User: The target is the NIF system FeS cluster assembly NifU C-terminal domain-containing protein from Gemella: MNKEYYETVDKIKFELEKIRPKLIKDGGNIEFINFKNGILKIRFLGECAHCELSHITLKYAIEKTIVEKIPEVNKVIEVKMSVV

The starting binder is an antibody Fv: VH: EVQLLESGGGLVQPGGSLRLSCAASGFTFSSYSMSWVRQAPGKGLEWVSSISSSGGTTYYADSVKGRFTISRDNSKNTLYLQMNSLRAEDTAVYYCARESRFLFDFDYYLDVWGQGTTVTVSS VL: QAVLTQPASLSASPGASASLTCTLRSGIDVGRYDIYWYQQKPGSPPQYLLRYYSDSLKQQGSGVPSRFSGSKDASANAGILLISGLQSEDEADYYCMIEDGTKFVFGGGTKLTVL

Predicted structure:
């Protein structure tokens, strides 16, 4: 893994940590999954009455924020909980 | 039309207590997080505490943690700050402020401020 | 080790420009933060002016004249509030702010005098 990759992941994690308390205020949470080929994968956590609608709105808002602040990220994808 | 009006300030001795109130009008109070920010005489602004729109989550500056309690009553459109174990360094004008954010933005800022209420902690 | 440092005072002539700096503590990169600016006139509460992250991600407060603008100086690790075409009504205290997780952190403020 090269220096540019680690610097980009560091920027991503920094932005996610800034976002996390704001999601907690709204009853949610967020987890970094991975970053590869310009694609950031995240997972939403938390239980609320509006989680499904919140996930769609949150993913769009996070993608807008991340792509505008970290040009190396082209797209954000939500990874849903695995059902075993 | 959006207004915030603080009350409950006054003169108190060190170790004493005060309860500040902030009456909100002109907006849906229960939809907004709220903050208290203070300003000591001749000094700058210092964030004190924040509370979520439901009242379920609270945050405190290290300088007041354990001594101050933020709360709200959404049925009365009122924000509170209970201040205990007051110290001379708590002397300040205390502002009530509304937290806002832009659509699809996670950053909060303080868009509406009250006129402040003065707390003086002196022997 | 203040998180945000502002010069205590600055003077400038009517019609000139003032450049107010907000320097972040070493180890905190200005490029990673939105810088929020507030104006406070004597006897009044603060009022929101604008935020600046980058030229493509910035926002002006409602009713704030376009002669107020934000920028950053990466080499100085600082946010900048530029006020052009200074008017006497611009005489005020100016505070920068960042949101750092769950808290707001203010600079010490700059008193701008218009002479």
């Amino acid at each position: 893994m090269n220096k540019e990759y680690y610097e980009t992941v560091d920027k991503i994690k920094f932005e996610l940590e800034k976002i996390r308390p704001k999601l907690i205020k709204d009853g949610g949470n967020i987890e970094f999954i991975n970053f590869k080929n310009g694609i950031l994968k995240i997972r939403f956590l938390g239980e609320c009455a509006h989680c499904e609608l919140s996930h769609i709105t949150l993913k769009y808002a996070i993608e807008k924020t991340i792509v505008e602040k970290i040009p190396e990220v082209n797209k954000v994808i939500e990874v849903k909980m695995s059902v075993v | 039309e959006v207004q915030l009006l603080e009350s409950g300030g006054g003169l108190v001795q060190p170790g004493g207590s005060l309860r500040l109130s902030c009456a909100a009008s002109g907006f849906t109070f229960s939809s907004y997080s709220m903050s208290w920010v203070r300003q000591a005489p001749g000094k700058g602004l210092e964030w004190v505490s924040s509370i979520s729109s439901s009242g379920g989550t609270t945050y405190y500056a290290d300088s007041v943690k354990g001594r101050f309690t933020i709360s709200r009553d959404n049925s009365k459109n009122t924000l509170y700050l209970q201040m205990n174990s007051l110290r001379a360094e708590d002397t300040a004008v205390y502002y009530c402020a509304r937290e806002s954010r832009f659509l699809f933005d996670f950053d909060y800022y303080l868009d509406v401020w009250g006129q402040g209420t003065t707390v003086t902690v002196s022997s | 080790q203040a998180v945000l440092t502002q010069p205590a005072s600055l003077s400038a002539s009517p019609g000139a420009s003032a450049s107010l700096t907000c320097t972040l503590r070493s180890g905190i990169d200005v490029g990673r933060y939105d810088i929020y600016w507030y104006q406070q006139k004597p006897g009044s509460p603060p009022q929101y002016l604008l935020r600046y992250y980058s030229d493509s991600l910035k926002q002006q407060g409602s009713g704030v004249p376009s002669r107020f603008s934000g920028s950053k100086d990466a080499s100085a690790n600082a946010g900048i509030l530029l006020i052009s075409g200074l008017q006497s009504e611009d005489e005020a205290d100016y505070y920068c702010m960042i949101e750092d997780g769950t808290k707001f952190v203010f600079g010490g403020g700059t008193k701008l005098t218009v002479l």

What is the site like?

Advisor: It is helical, spanning target residues from Asp10 to Asp26 and from Ile56 to Lys69, and mixes hydrophobic side chains with lysines and acids. All structures and outcomes here come from computational prediction, with nothing measured in a lab. HC and LC mark the binder's heavy and light chains, each numbered sequentially. The starting Fv, which has no reliable placement on the target, is the first template, meaning the best design so far.

User: What do HC p.Glu99Asp in CDR-H3 and LC p.Thr102Phe in CDR-L3 do?

Advisor: The modelled interface deteriorates. One edit shortens an acid and the other replaces a small polar group with a ring, but neither this design nor the template docks convincingly, so contacts cannot explain the result. Both edits are dropped.

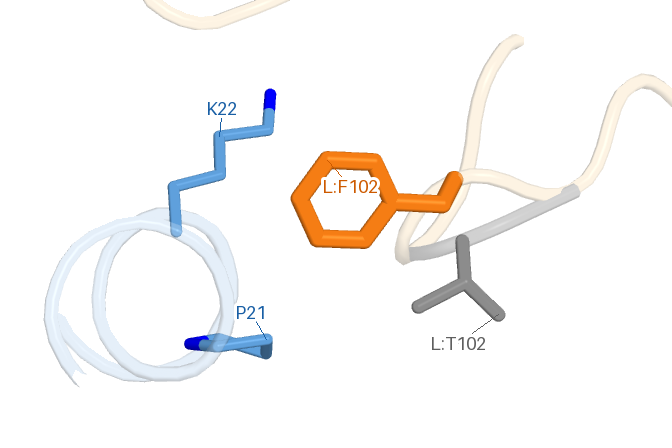
LC p.Thr102Phe near target Pro21 and Lys22, with the old binder laid onto the new pose, the old side chain gray, the new one orange and target residues blue. Each close-up shows one of several predicted models, with close polar atoms joined by dashes; the discussion ignores those that don't recur across predictions.

User: And HC p.Ser50Trp in CDR-H2?

Advisor: The modelled interaction gets weaker. With either the small serine or the bulky indole, the pose is too uncertain to show why. The template keeps serine.

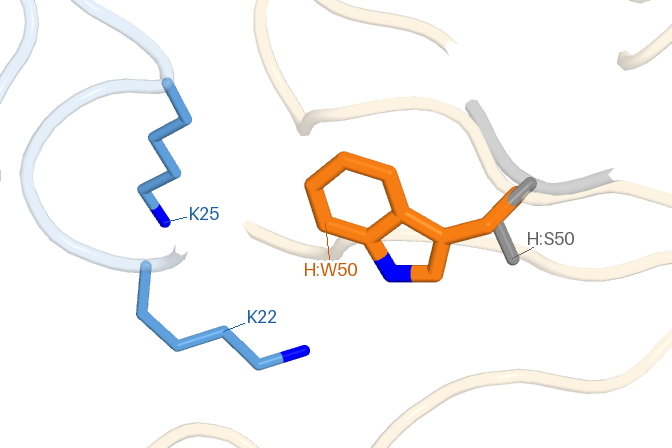
HC p.Ser50Trp with target Lys22 and Lys25.

User: What about HC p.Tyr108Glu in CDR-H3?

Advisor: The modelled interface improves. Where the tyrosine version has no dependable pose, this design settles on the target, with HC Glu108 forming a salt bridge to target Lys25. A carboxylate paired with that lysine plausibly helps fix the loop's position. This becomes the template.

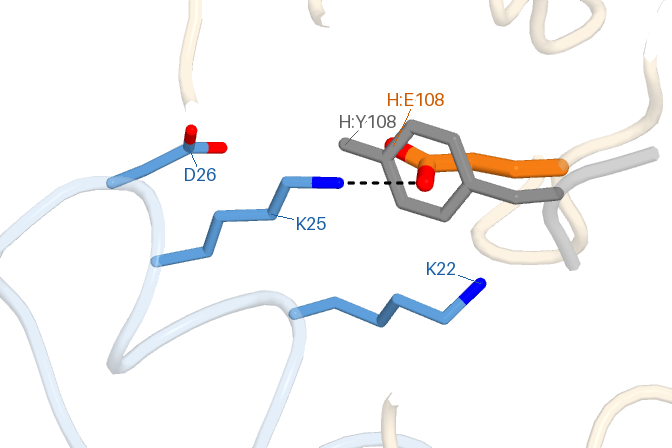
HC p.Tyr108Glu with target Lys22, Lys25 and Asp26.

User: How do LC p.Arg32Glu in CDR-L1 and LC p.Tyr53Trp in CDR-L2 fare?

Advisor: Together they weaken the modelled interaction and are discarded. In the template, LC Arg32 forms a salt bridge with target Asp10, lies against Phe14 and has a backbone hydrogen bond to Lys18, while LC Tyr53 rests on target Lys69. The new design has no trustworthy pose. Repulsion between the new glutamate and target Asp10 is a reasonable suspect, though the larger ring may contribute.

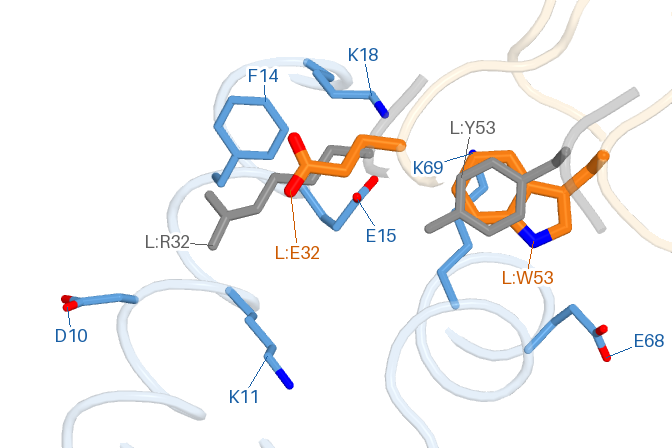
LC p.Arg32Glu and LC p.Tyr53Trp with target Asp10, Phe14, Lys18 and Lys69.

User: What follows from HC p.Asp105Pro and HC p.Phe106Val in CDR-H3, plus LC p.Arg32Tyr?

Advisor: The modelled interface deteriorates sharply, so the template stands. HC Asp105 only grazes target Ala61, but HC Phe106 nestles among target Ile19, Lys22, Leu58, Ala61 and Ile62, with a backbone hydrogen bond to Lys22. After the edits, docking is uncertain. Valine probably underfills that largely hydrophobic patch, although the proline's backbone constraint and the lost arginine could also matter.

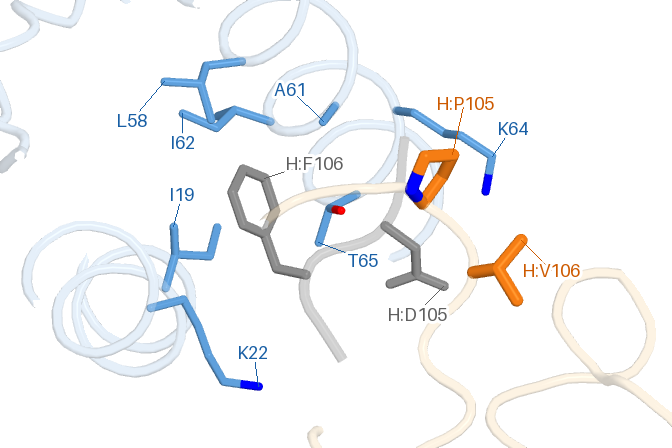
HC p.Phe106Val and HC p.Asp105Pro, laid onto the earlier design's pose, with target Ile19, Lys22, Leu58, Ala61 and Ile62.

User: And HC p.Phe106Glu with LC p.Tyr33His in CDR-L1?

Advisor: The modelled interaction gets much weaker, and neither edit stays. HC Phe106 covers the hydrophobic patch and LC Tyr33 leans on target Phe14, whereas their replacements leave no clear pose. Burying a carboxylate among nonpolar side chains is likely costly, even near a lysine, but the histidine's share is unknown.

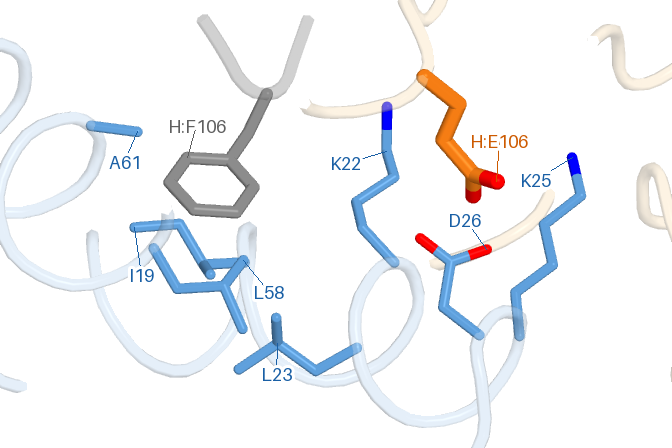
HC p.Phe106Glu, laid onto the earlier design's pose, with target Ile19, Lys22, Leu23 and Leu58.

User: What does HC p.Phe102Leu in CDR-H3 do?

Advisor: The modelled interface is essentially unchanged. Neither phenylalanine nor leucine makes a consistent target contact here, which may be why the ring is dispensable. The template stays as it is.

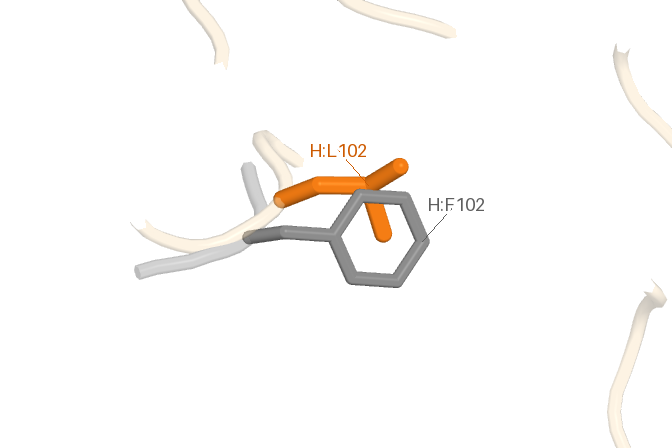
HC p.Phe102Leu, with no target residue near enough to draw.

User: How about HC p.Ser52Leu in CDR-H2, with HC p.Phe106Leu and LC p.Arg32Leu?

Advisor: This design's modelled interaction is far weaker, and it is set aside. The template has HC Ser52 against target Lys25, along with the HC Phe106 and LC Arg32 contacts, but the edited Fv cannot be placed reliably. Leucine may crowd the serine's spot, and it supplies neither a flat ring nor a positive charge. Any of these could contribute.

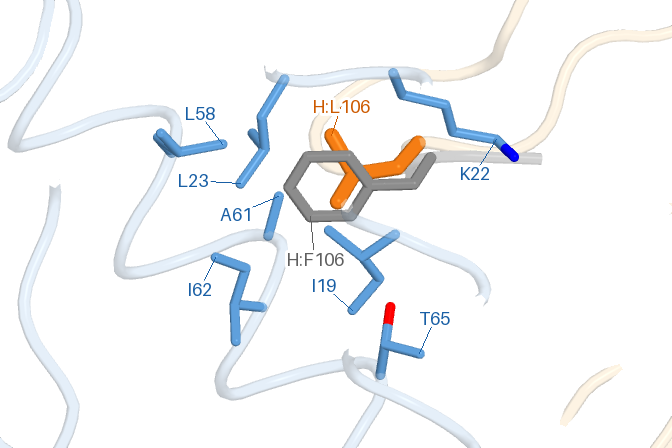
HC p.Phe106Leu with target Ile19, Lys22, Leu58, Ala61 and Ile62.

User: What happens with LC p.Arg32Val and, in CDR-L3, LC p.Glu99Leu?

Advisor: The modelled interface deteriorates, leaving the template in place. Its LC Arg32 pairs with target Asp10 and its LC Glu99 with target Lys22. Nonpolar replacements can form neither salt bridge, which may explain why the pose becomes uncertain.

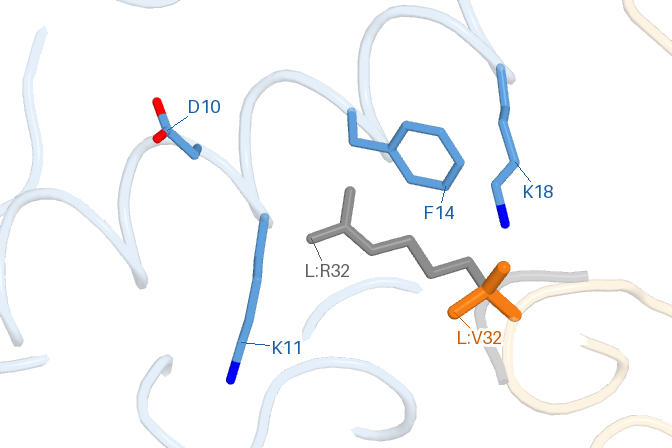
LC p.Arg32Val with target Asp10, Lys11, Phe14 and Lys18.

User: And HC p.Phe104Thr in CDR-H3, with LC p.Arg32Ile and LC p.Tyr53Gln?

Advisor: A large deterioration of the modelled interface follows, and all three are dropped. In the template, HC Phe104 sits against target Thr57, Tyr60 and Ala61. The edits remove that ring, the ring on target Lys69 and the charge facing target Asp10, and no convincing pose remains. Lost packing and lost charge pairing are both plausible causes.

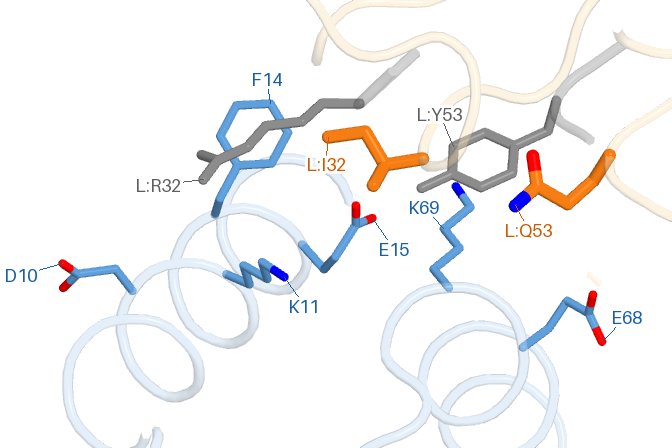
LC p.Arg32Ile and LC p.Tyr53Gln with target Asp10, Phe14, Glu68 and Lys69.

User: What about HC p.Ser52Glu, HC p.Phe104Trp and, in CDR-L3, LC p.Gly101Tyr?

Advisor: The modelled interaction gets weaker, so none is kept. Beforehand, HC Ser52 meets target Lys25, HC Phe104 lies by target Tyr60, and LC Gly101 just brushes target Pro21 and Lys22. Afterwards the placement is unreliable. Every edit adds bulk, so crowding may outweigh any attraction between the new acid and target Lys25.

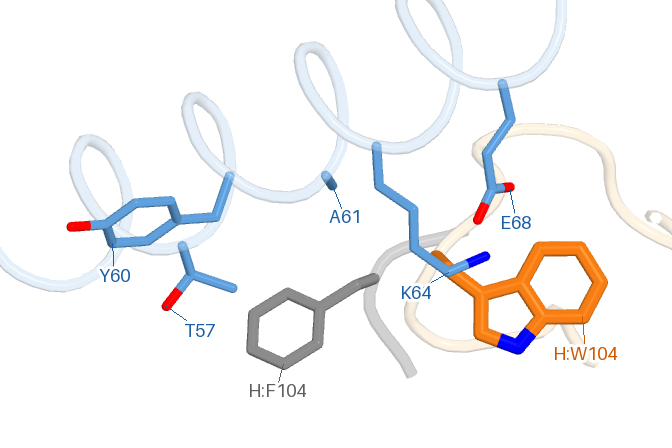
HC p.Phe104Trp, laid onto the earlier design's pose, with target Thr57, Tyr60 and Ala61.

User: How do LC p.Tyr33Gly and LC p.Glu99Asp fare?

Advisor: The modelled interaction holds about level, and the template is retained. Glycine gives up the tyrosine's contact with target Phe14, while the shorter acid keeps the salt bridge to target Lys22. LC Asp34 also gains a bridge to target Lys18, perhaps offsetting the lost packing.

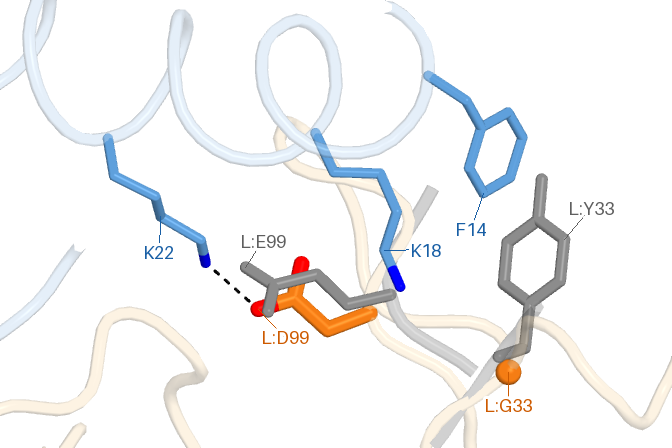
LC p.Glu99Asp and LC p.Tyr33Gly with target Phe14, Lys18 and Lys22.

User: What comes of HC p.Leu103Pro in CDR-H3 and LC p.Leu57Ser in CDR-L2?

Advisor: The modelled interaction gets stronger, and both enter the template. HC position 103 has no persistent target contact before or after. LC Leu57 touches target Glu68 and Lys69, whereas serine keeps only Glu68. Neighbouring LC Ser56 gains a hydrogen bond to the target Glu68 backbone, though LC Arg51 in the framework now sits near the like charge of target Lys69. The smaller side chain may let CDR-L2 settle, or proline may stiffen CDR-H3.

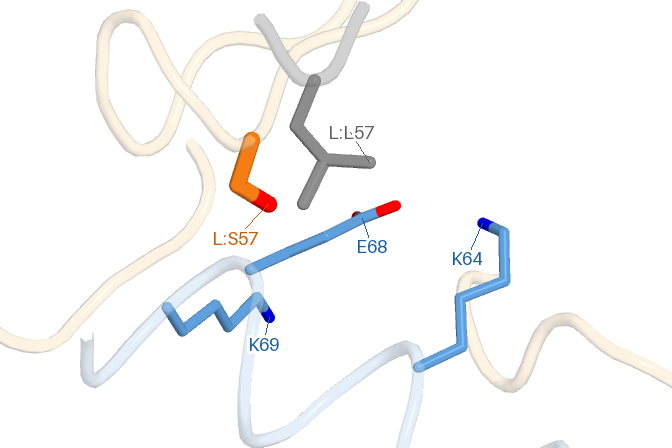
LC p.Leu57Ser with target Lys64, Glu68 and Lys69.

User: And HC p.Glu99Tyr with HC p.Pro103Ile?

Advisor: The modelled interface improves, making this the template. HC Tyr99 only skims target Lys25, as the glutamate does, while HC Ile103 gains a hydrophobic contact with target Leu53. Meanwhile HC Phe104 loses its contact with target Ala61, and HC Asp107 its salt bridge to target Lys69. These mixed changes do not clearly explain the gain.

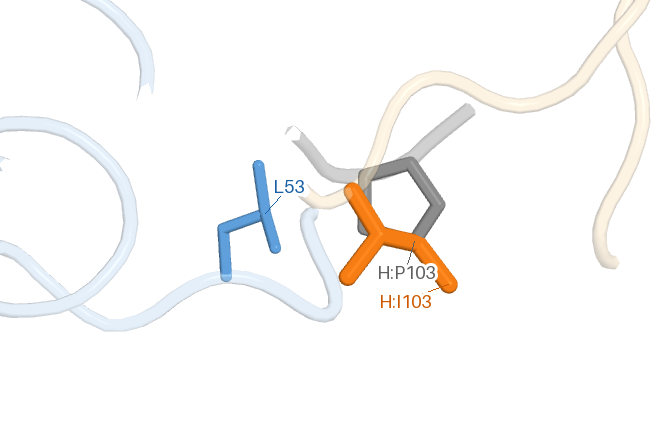
HC p.Pro103Ile with target Leu53.

User: What do HC p.Phe102Leu, HC p.Ile103Pro and, in CDR-L2, LC p.Ser56Tyr do?

Advisor: They strengthen the modelled interaction and are carried forward. HC position 102 loses a faint contact with target Lys22, and HC position 103 leaves target Leu53. LC Tyr56 merely grazes target Glu68, where serine makes a hydrogen bond to the backbone. HC Phe104 gains packing against target Tyr60, which may compensate, but the edited residues' own contacts do not account for the result.

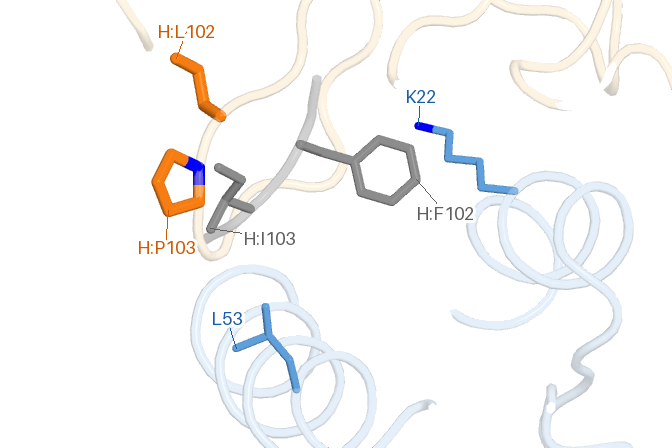
HC p.Ile103Pro and HC p.Phe102Leu with target Lys22 and Leu53.

User: How about HC p.Glu108Trp with LC p.Asp34Trp in CDR-L1?

Advisor: The modelled interface deteriorates greatly, and the template stays. There, HC Glu108 lies along target Lys22 and bridges to Lys25, while LC Asp34 bridges to target Lys69. With two tryptophans the Fv has no dependable pose, probably because bulky neutral rings replace acids suited to those lysines.

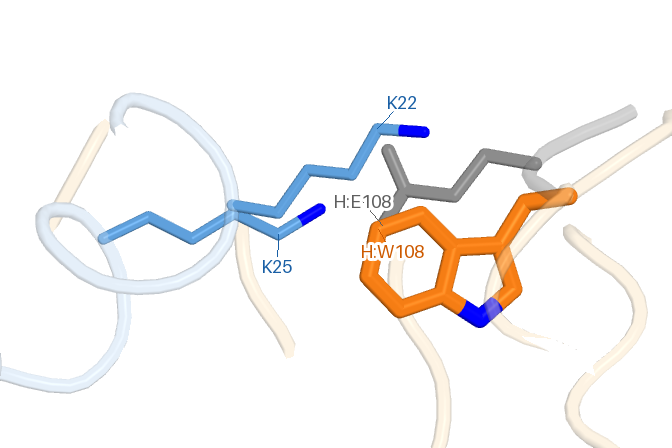
HC p.Glu108Trp, laid onto the earlier design's pose, with target Lys22 and Lys25.

User: Which design is best overall?

Advisor: It carries HC p.Glu99Tyr, p.Phe102Leu, p.Leu103Pro and p.Tyr108Glu, with LC p.Ser56Tyr and p.Leu57Ser. Its modelled interface is far better than the starting one, though predicted with only moderate confidence.

Its sequence is: VH: EVQLLESGGGLVQPGGSLRLSCAASGFTFSSYSMSWVRQAPGKGLEWVSSISSSGGTTYYADSVKGRFTISRDNSKNTLYLQMNSLRAEDTAVYYCARYSRLPFDFDEYLDVWGQGTTVTVSS VL: QAVLTQPASLSASPGASASLTCTLRSGIDVGRYDIYWYQQKPGSPPQYLLRYYSDYSKQQGSGVPSRFSGSKDASANAGILLISGLQSEDEADYYCMIEDGTKFVFGGGTKLTVL

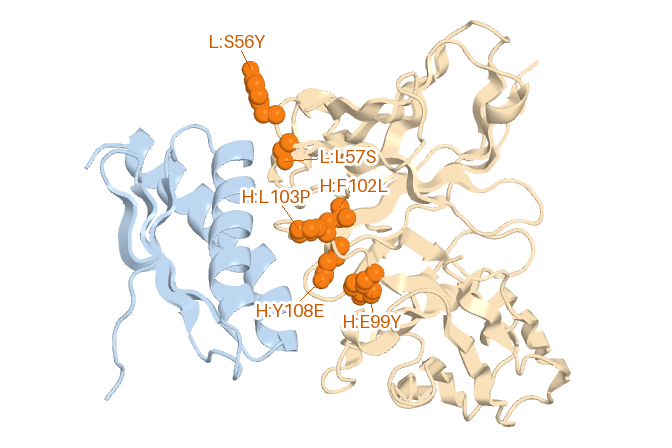
The whole final complex, with the target pale blue, the binder pale orange and side chains that differ from the start as orange spheres.

User: What does this target want from a binder?

Advisor: The predictions favor aromatic packing surrounded by matched charges. HC Phe106 fills the patch formed by target Ile19, Leu23, Leu58, Ala61 and Ile62, and HC Phe104 covers target Thr57 and Tyr60. Acids meet the target's lysines: HC Glu108 at Lys25, LC Asp34 at Lys69, and LC Glu99 at Lys22, where aspartate also appears tolerated. Only the benefit of HC Glu108 is isolated by a single edit. LC Arg32 complements target Asp10 and Phe14, and every design replacing it fares worse, though always alongside other edits.

Small polar residues complete the contact, with HC Ser33, Ser52 and Thr57 around target Lys25, and LC Ser57 hydrogen bonding to target Glu68. HC positions 102 and 103 appear more forgiving. The predictions argue against shrinking or charging HC Phe106, exchanging the salt-bridging residues for neutral or oppositely charged ones and, more tentatively, replacing HC Phe104 or adding bulk at HC Ser52.